The site on this target, a DUF3883 domain-containing protein from Priestia megaterium, mixes greasy and aromatic side chains with histidines and acidic groups. A binder has to cover the former without burying the latter unpartnered. No binding experiments stand behind this account: every structure and outcome is computed.

The target sequence: MGFNGEILVLNCEKQDLINHGRPDLAEQVVHTSVIEGDGAGFNTLSFTPHGEPKFIEVKTTTGGKGTPFTMTLNEVAFSEIHANHYYLYRLYNYNRIMNSGELYILEGDISRERELLATQFRVY

The starting nanobody: QVQLQESGGGSVQAGGSLRLSCVASGSIRSIYLMDWYRQAPGKQRELVAGISSGGSTNYGDFVKGRFTISRDNAKNTVYLQMDSLKPEDTAVYYCAAIIRTRSGRVGIYWGHGTQVTVSS

Folding the sequences together gives this model.
């Protein structure tokens, strides 16, 4: 379940900030679940311990580390524009019962870090 | 309700300078990122400069040290000092920001744009 994985990451981000002596930043970590249209391009706002914003997109799978994932055009564009603050968190081997999984992180412009294959097209 | 308002655009000769301002107003709890974009007719919108709430800045490659972004947090205002202007800098310049509203929602907000025209 993607939402439960997003909440897991949110809580981990809060705890990490508390552990770094920044409970003030942990209070500001928020799940940006309100995506009206495709405008946001990320689903979690967090911070570095130094106070820089982290714009995080969480992608959850019960599959293994190599399981492909999709990104919307808005998500790709956001990573290109805000590369200095963009993070894609891939939560894999996600266990729905235990609410647990393993994580890898892609930072910055996703189009420069991975090959993208177009899979859906809007026809006019 | 959040609004961004640009000002400071206009016409200038090549080699001249302009200073753009963008004021964010309304139901604002926090501003995490403020950016300047530009769009010339027939071209894609491109990042000119950005500044984070933590003070980190970045610039489009075409800027090459000619522009400086700054922020006044007390006034929810971002500035773009544009020096050594060239005709190819002619565009509509837009302010954008990532803002948390007082209701707690986080979103991207855009201004209406201000025209910058650089004549040779």
């Amino acid at each position: 379940m993607g939402f439960n994985g997003e909440i897991l990451v949110l809580n981990c981000e809060k705890q990490d900030l508390i552990n770094h002596g920044r409970p003030d930043l942990a209070e500001q970590v928020v799940h940006t679940s309100v995506i009206e249209g495709d405008g946001a391009g990320f689903n979690t706002l967090s911070f570095t311990p130094h106070g820089e914003p982290k714009f995080i997109e969480v992608k959850t799978t019960t599959g293994g580390k190599g399981t492909p994932f999709t990104m919307t055009l808005n998500e790709v564009a956001f990573s290109e524009i805000h590369a200095n603050h963009y993070y894609l968190y891939r939560l894999y081997n996600y266990n729905r019962i235990m609410n647990s999984g393993e994580l890898y992180i892609l930072e910055g412009d996703i189009s420069r870090e991975r090959e993208l294959l177009a899979t859906q097209f809007r026809v006019y | 309700q959040v609004q961004l308002q640009e000002s400071g655009g206009g016409s200038v000769q090549a080699g001249g300078s302009l200073r753009l301002s963008c004021v964010a107003s309304g139901s604002i709890r926090s501003i995490y990122l403020m950016d300047w974009y530009r769009q010339a007719p027939g071209k894609q919108r491109e990042l000119v400069a950005g500044i984070s709430s933590g003070g980190s800045t970045n610039y489009g490659d075409f800027v090459k040290g000619r522009f400086t972004i700054s922020r006044d947090n007390a006034k929810n205002t971002v500035y773009l000092q544009m020096d050594s202007l060239k005709p190819e800098d002619t565009a509509v310049y837009y302010c954008a920001a990532i803002i948390r509203t007082r209701s707690g929602r986080v979103g991207i907000y855009w201004g209406h744009g201000t025209q910058v025209t650089v004549s040779s």

Numbering runs sequentially along each chain, without an antibody scheme. At the start, the binder's Tyr32, Leu33, Tyr37, Ile98 and Ile108 supply most of the packing, while its Ser52 and Ser56 hydrogen-bond to the target's Glu52. Each round mutates the incumbent, the best design so far, and is judged against it.

## Round 1: Arg100

For the variant with histidine in place of Arg100, predicted affinity relative to the incumbent stays level. This CDR3 arginine only grazes the target's Gln28 and Val30, so there is probably little to lose. The variant cannot be placed confidently on the target, and the incumbent stays.

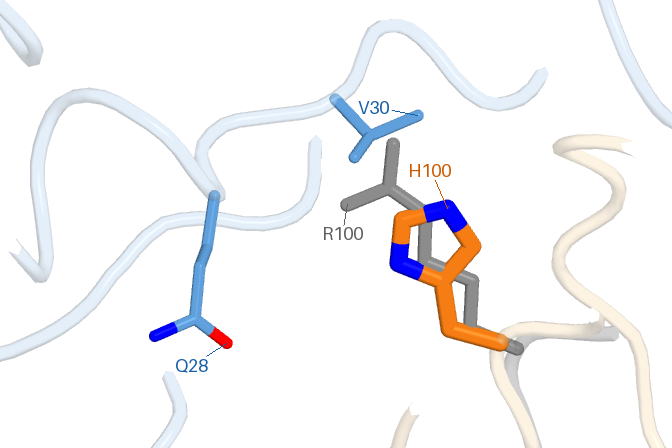
Histidine (orange) in place of Arg100 (gray), with the target's Gln28 and Val30 (blue). The close-ups each come from a single predicted structure, whose polar contacts are dashed; the discussion ignores those that don't recur across predictions.

## Round 2: Leu33, Asp35, Ser53 and Gly54

Under glycine in place of Leu33, tyrosine in place of Asp35, threonine in place of Ser53 and serine in place of Gly54, predicted affinity goes down. Leu33 packs against the target's Phe55 and His82, whereas the other three make only glancing contacts. Glycine removes that hydrophobic side chain, but four mutations and an uncertain pose leave the cause open.

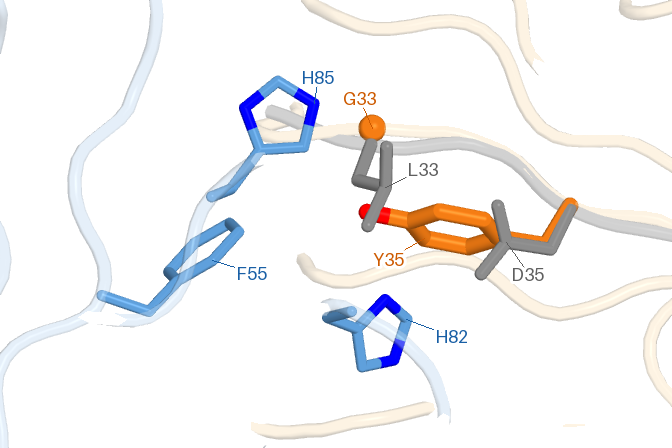
Glycine at 33 and tyrosine at 35, overlaid on the incumbent's pose, with the target's Phe55, His82 and His85.

## Round 3: Ser30 and Asp35

With threonine in place of Ser30 and tyrosine in place of Asp35, binding is predicted to be reduced. These CDR1 residues lightly touch the target's Gln28 and His82, respectively. Tyrosine is the bigger chemical change, though no reliable pose shows what either newcomer does.

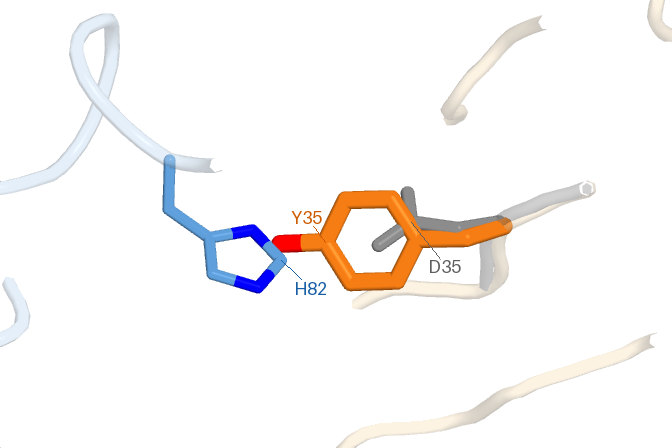
Tyrosine in place of Asp35, overlaid on the incumbent's pose, beside the target's His82.

## Round 4: Ser52 and Gly55

Here lysine in place of both Ser52 and Gly55 is examined. Modelled binding is diminished. In CDR2, Ser52 hydrogen-bonds to the target's Glu52 and sits against its Pro53 and His85, while Gly55 skims that glutamate. Lysines could in principle pair with the acid, but no dependable pose emerges, perhaps because they are too long.

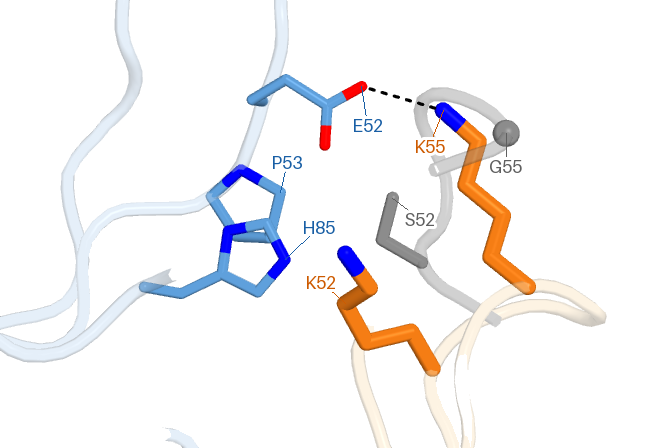
Lysines at binder positions 52 and 55, with the target's Glu52, Pro53 and His85.

## Round 5: Tyr32 and Ser53

For the variant with phenylalanine in place of Tyr32 and alanine in place of Ser53, computed affinity falls. Tyr32 rests on the target's Leu45 and Phe47, and Ser53 brushes its Gly51 and Pro53. Each mutation deletes a hydroxyl, and without a trustworthy pose either deletion could be responsible.

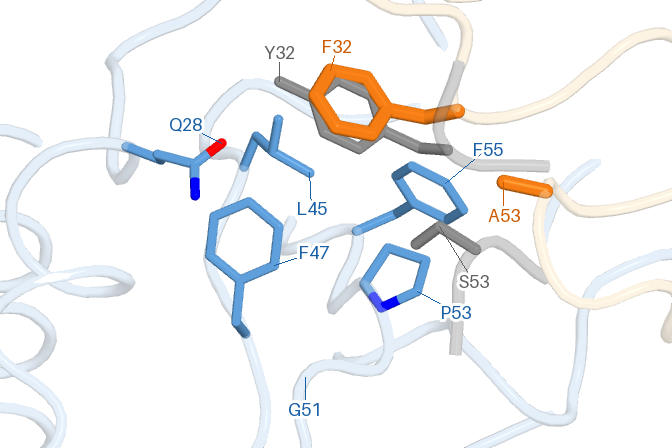
Phenylalanine at 32 and alanine at 53, with target residues including Gln28, Leu45, Phe47 and Pro53.

## Round 6: Tyr32 and Ile108

Under methionine in place of Tyr32 and valine in place of Ile108, expected affinity goes down. Methionine gives up the flat ring lying on the target's Leu45 and Phe47, and valine shortens the CDR3 side chain touching its Ala40. Both could loosen packing, but the variant's position is unresolved.

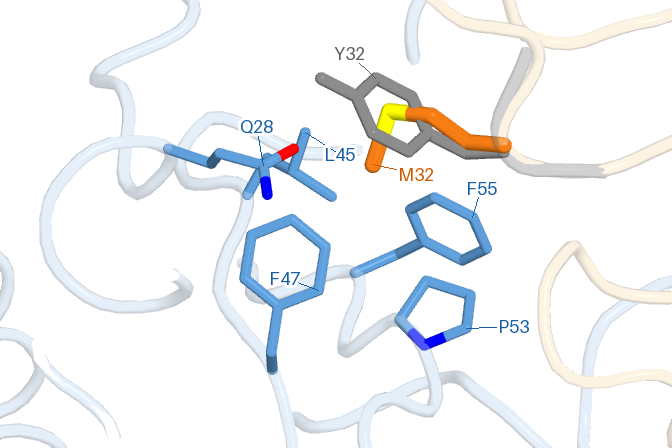
Methionine in place of Tyr32, overlaid on the incumbent's pose, with the target's Leu45, Phe47 and Phe55.

## Round 7: Ser52

With arginine in place of Ser52, predicted binding is reduced. No firm pose results, but this lone mutation isolates the position. As with lysine, a long cation probably cannot reproduce serine's short hydrogen bond to the target's Glu52 while fitting beside its Pro53 and His85.

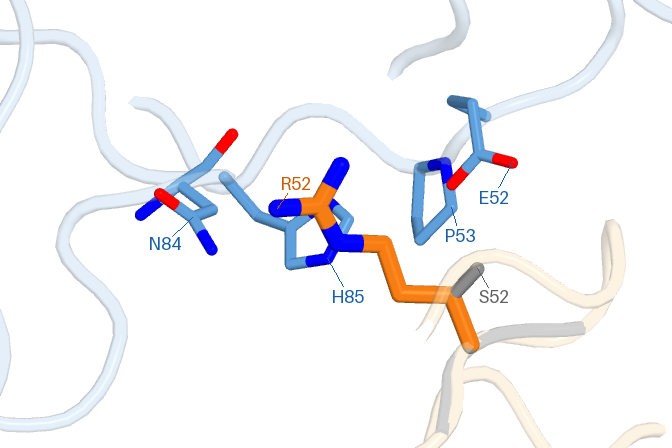
Arginine in place of Ser52, overlaid on the incumbent's pose, with the target's Glu52, Pro53 and His85.

## Round 8: Leu33 and Arg100

Here glutamate in place of Leu33 and leucine in place of Arg100 are examined. Computed binding is diminished, and the pose is uncertain. Putting a charge where leucine meets the target's Phe55 and His82 is the likelier cost, since the binder's Arg100 makes little contact and has already tolerated histidine.

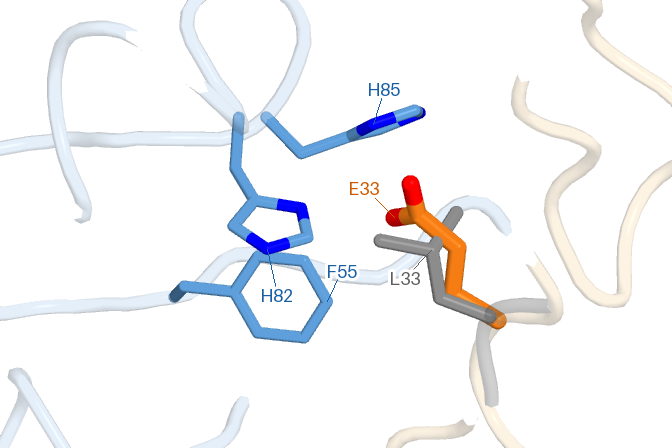
Glutamate in place of Leu33, with the target's Phe55, His82 and His85.

## Round 9: Leu33, Ser52, Gly55 and Arg100

For the variant with phenylalanine in place of Leu33, lysine in place of Ser52, leucine in place of Gly55 and alanine in place of Arg100, predicted affinity falls. Phenylalanine keeps a hydrophobic group for the target's Phe55, but lysine again removes the binder's Ser52 hydroxyl. With no settled pose, the ring cannot be judged separately.

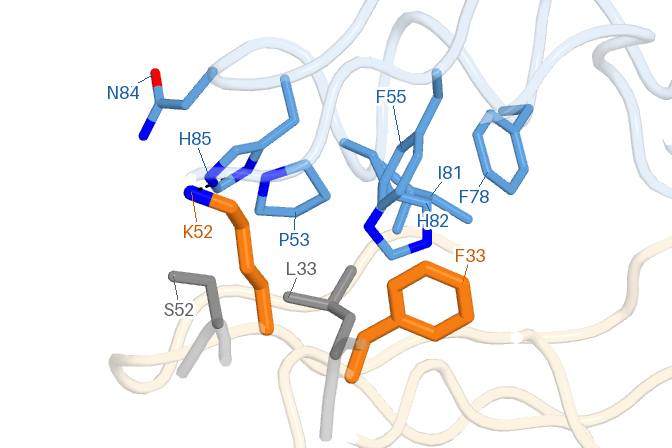
Phenylalanine at 33 and lysine at 52, with target residues including Pro53, Phe55, His82 and His85.

## Round 10: Arg105

Under phenylalanine in place of Arg105, modelled affinity holds steady. This CDR3 arginine scarcely reaches the target's Val34, so indifference to so different a side chain suggests a peripheral position. The variant's placement is doubtful, and it is not kept.

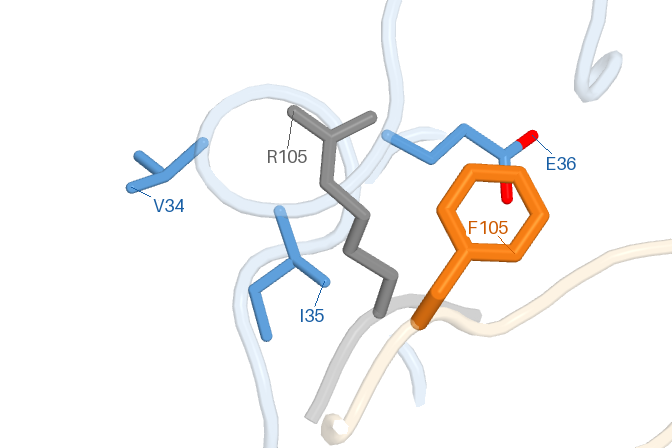
Phenylalanine in place of Arg105, near the target's Val34, Ile35 and Glu36.

## Round 11: Leu33, Ser56, Arg100 and Gly104

With arginine in place of both Leu33 and Ser56, tyrosine in place of Arg100 and alanine in place of Gly104, binding is predicted to be reduced. The arginines replace a hydrophobic contact with the target's Phe55 and a short hydrogen bond to its Glu52, while the CDR3 positions contribute little contact. Either arginine is a plausible cause, though no clear pose supports this.

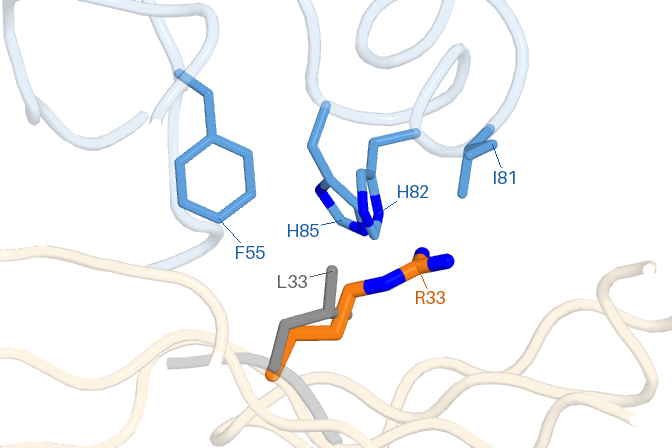
Arginine in place of Leu33, overlaid on the incumbent's pose, with the target's Phe55, Ile81 and His82.

## Round 12: Asp35

Here tyrosine in place of Asp35 is examined alone. Predicted binding is diminished by it, so it may also account for the losses in rounds 2 and 3. The aspartate only just meets the target's His82. The variant has no reliable pose, but a large ring may crowd that histidine.

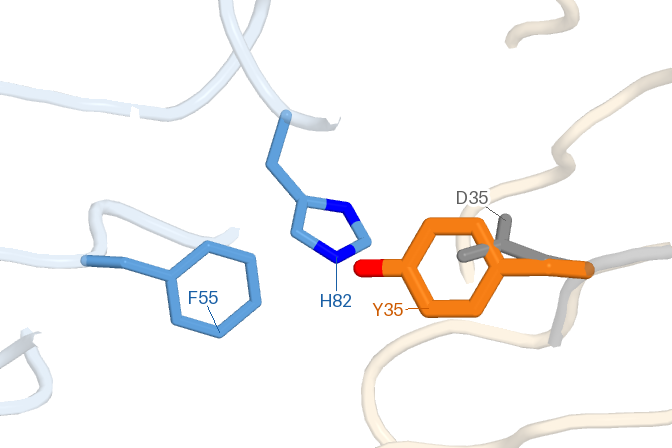
Tyrosine in place of Asp35, overlaid on the incumbent's pose, with the target's Phe55 and His82.

## Round 13: Ile98 and Ile108

For the variant with leucine in place of both Ile98 and Ile108, computed affinity stays level. The binder's Leu98 still packs on the target's Phe55 but exchanges Phe78 for Phe42. Its Leu108 leaves the target's Ala40 and skims the stretch from Glu36 to Gly39. Similar hydrophobic side chains seem to trade contacts without net gain, and the starting design remains the incumbent.

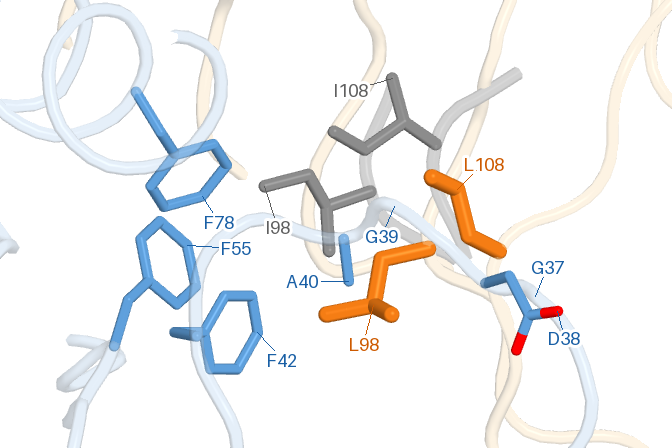
Leucines at binder positions 98 and 108, with target residues including Ala40, Phe42, Phe55 and Phe78.

## Round 14: Ser30 and Gly107

Under asparagine in place of Ser30 and arginine in place of Gly107, predicted affinity goes up. Asparagine grazes the target's Gln28 just as serine does. In CDR3, arginine makes light contact with the target's Ser33, Val34 and Ile35, where glycine has no consistent partner. Such faint contacts do not really explain the gain. Both mutations are carried forward.

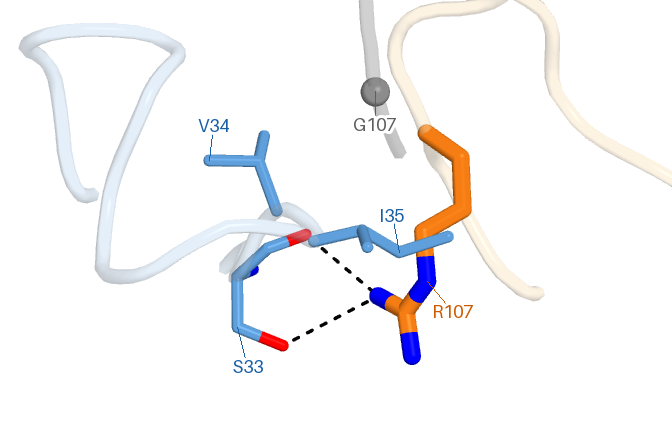
Arginine in place of Gly107, with the target's Ser33, Val34 and Ile35.

## Round 15: Ser56, Arg102, Arg105 and Ile108

With aspartate in place of Ser56, leucine in place of Arg102, glutamate in place of Arg105 and arginine in place of Ile108, modelled binding is enhanced. The binder's Asp56 hydrogen-bonds to the target's Asn84 and His85 instead of Glu52, a sensible exchange for a carboxylate, which needs donors. Arg108 packs on the target's Ala40 and Phe78 and hydrogen-bonds to the Ala40 backbone. The binder's Leu102 has no steady contact, and its Glu105 just brushes the target's Ser33.

The pose also shifts. The binder's Tyr32, Leu33 and Asp35 gain packing on the target's Phe55, Phe78 and His82, respectively. Tyr32 loses a hydrogen bond to the target's Gln28, and the binder's Tyr37 lets go of the target's Ile81 and His82. No single mutation can take the credit, and all four enter the incumbent.

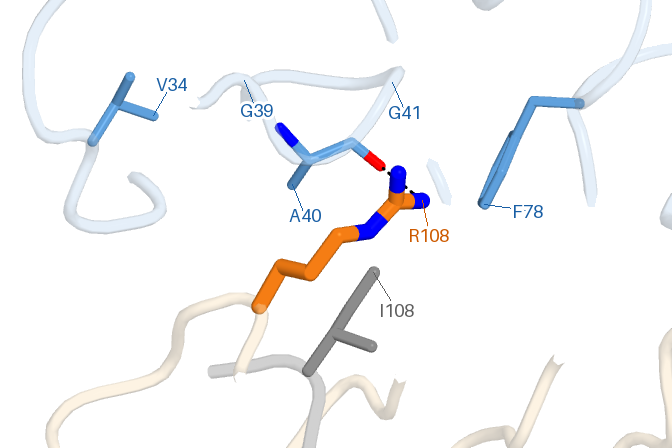
Arginine in place of Ile108, with the target's Gly39, Ala40, Gly41 and Phe78.

## Round 16: Thr57

Here asparagine in place of Thr57 is examined. Predicted binding is enhanced by it, although neither residue holds a contact with the target. The neighboring binder residue Asn58 gains a hydrogen bond to the backbone of the target's Glu80, while the binder's Arg108 loses its packing on the target's Phe78. The benefit is presumably indirect, perhaps through the shape of CDR2. The mutation is kept.

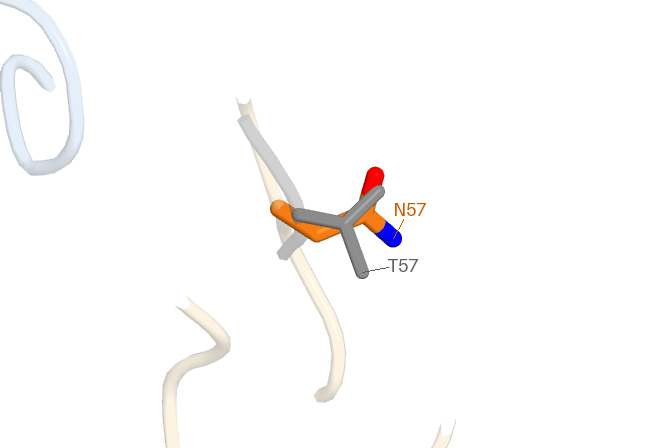
Asparagine in place of Thr57, with no target residue close enough to draw.

## Round 17: Asp35 and Asp56

For the variant with serine in place of Asp35 and tyrosine in place of Asp56, predicted affinity falls sharply. In the incumbent, Asp35 hydrogen-bonds to the target's His82, and Asp56 to its Asn84 and His85. Removing both carboxylates probably dismantles this polar anchoring, but their shares cannot be separated and the variant has no convincing pose.

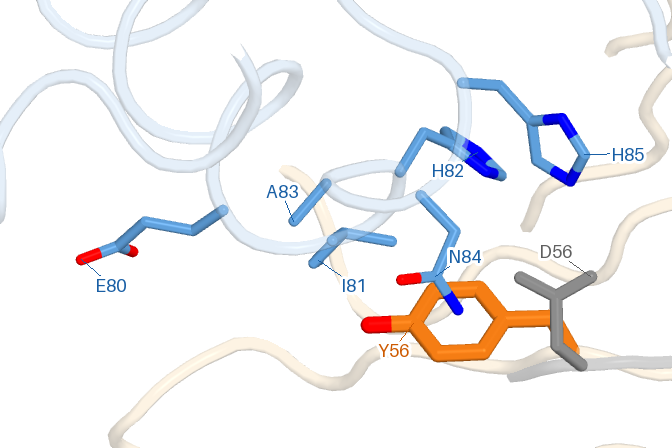
Tyrosine in place of Asp56, overlaid on the incumbent's pose, with target residues including His82, Asn84 and His85.

## Round 18: Leu33, Gly50, Ser52 and Tyr59

Under phenylalanine in place of Leu33, arginine in place of Gly50, leucine in place of Ser52 and histidine in place of Tyr59, computed affinity goes down steeply. Leu33 now sits against the target's Phe55, Phe78 and His82, and the three CDR2 residues lie lightly along its Ile81, His82 and His85. Three of the mutations add bulk, so crowding is a reasonable inference, though the pose is unresolved.

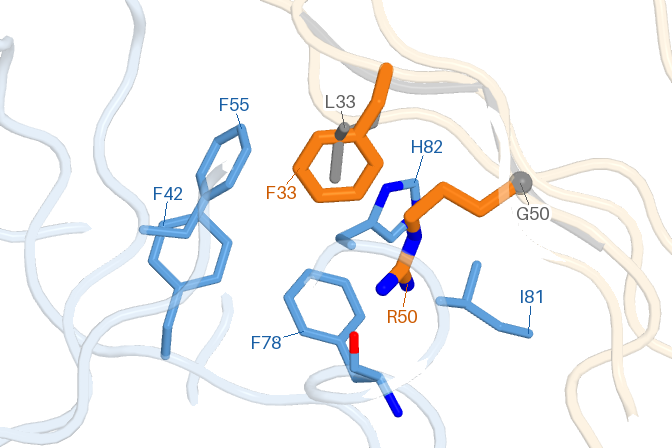
Phenylalanine at 33 and arginine at 50, overlaid on the incumbent's pose, with the target's Phe55, Phe78, Ile81 and His82.

## What the predictions favor

The best design is the round 16 variant, which carries Asn30, Asp56, Asn57, Leu102, Glu105, Arg107 and Arg108. Its predicted binding is far better than that of the start, with moderate confidence in the modelled interface.

Its sequence: QVQLQESGGGSVQAGGSLRLSCVASGSIRNIYLMDWYRQAPGKQRELVAGISSGGDNNYGDFVKGRFTISRDNAKNTVYLQMDSLKPEDTAVYYCAAIIRTLSGEVRRYWGHGTQVTVSS

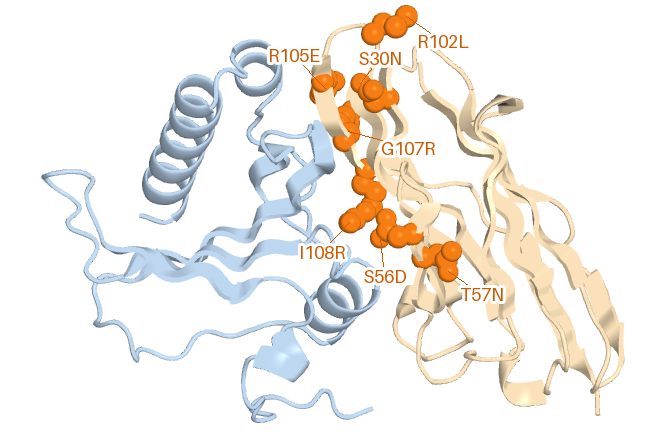
The final complex, with the target pale blue, the binder pale orange and side chains that differ from the start as orange spheres.

The predictions favor a hydrophobic center. The binder's Tyr32 covers the target's Leu45, Phe47 and Phe55, and its Leu33 meets Phe55, Phe78 and His82. Aliphatic side chains extend this cover: Ile98 on the target's Phe42, Val106 on its Val30, Thr32 and Leu45, and framework Leu47 on its helical Ala77, Phe78 and Ile81.

Around that center they favor short polar side chains, with the binder's Asp35 facing the target's His82, Asp56 facing its Asn84 and His85, and Asn58 reaching its Glu80 backbone. Asparagine at binder position 57 seems to help indirectly. The binder's Arg100 and Arg108 reach the backbone at the target's Gln28 and Ala40, and the backbone of its Arg45 bonds to the target's Asn74.

They disfavor bulk at binder positions 35 and 52, most clearly tyrosine and arginine respectively, and the joint loss of Asp35 and Asp56. Every variant replacing the binder's Tyr32 or Leu33 also fares worse, though always alongside other mutations, so both are best retained.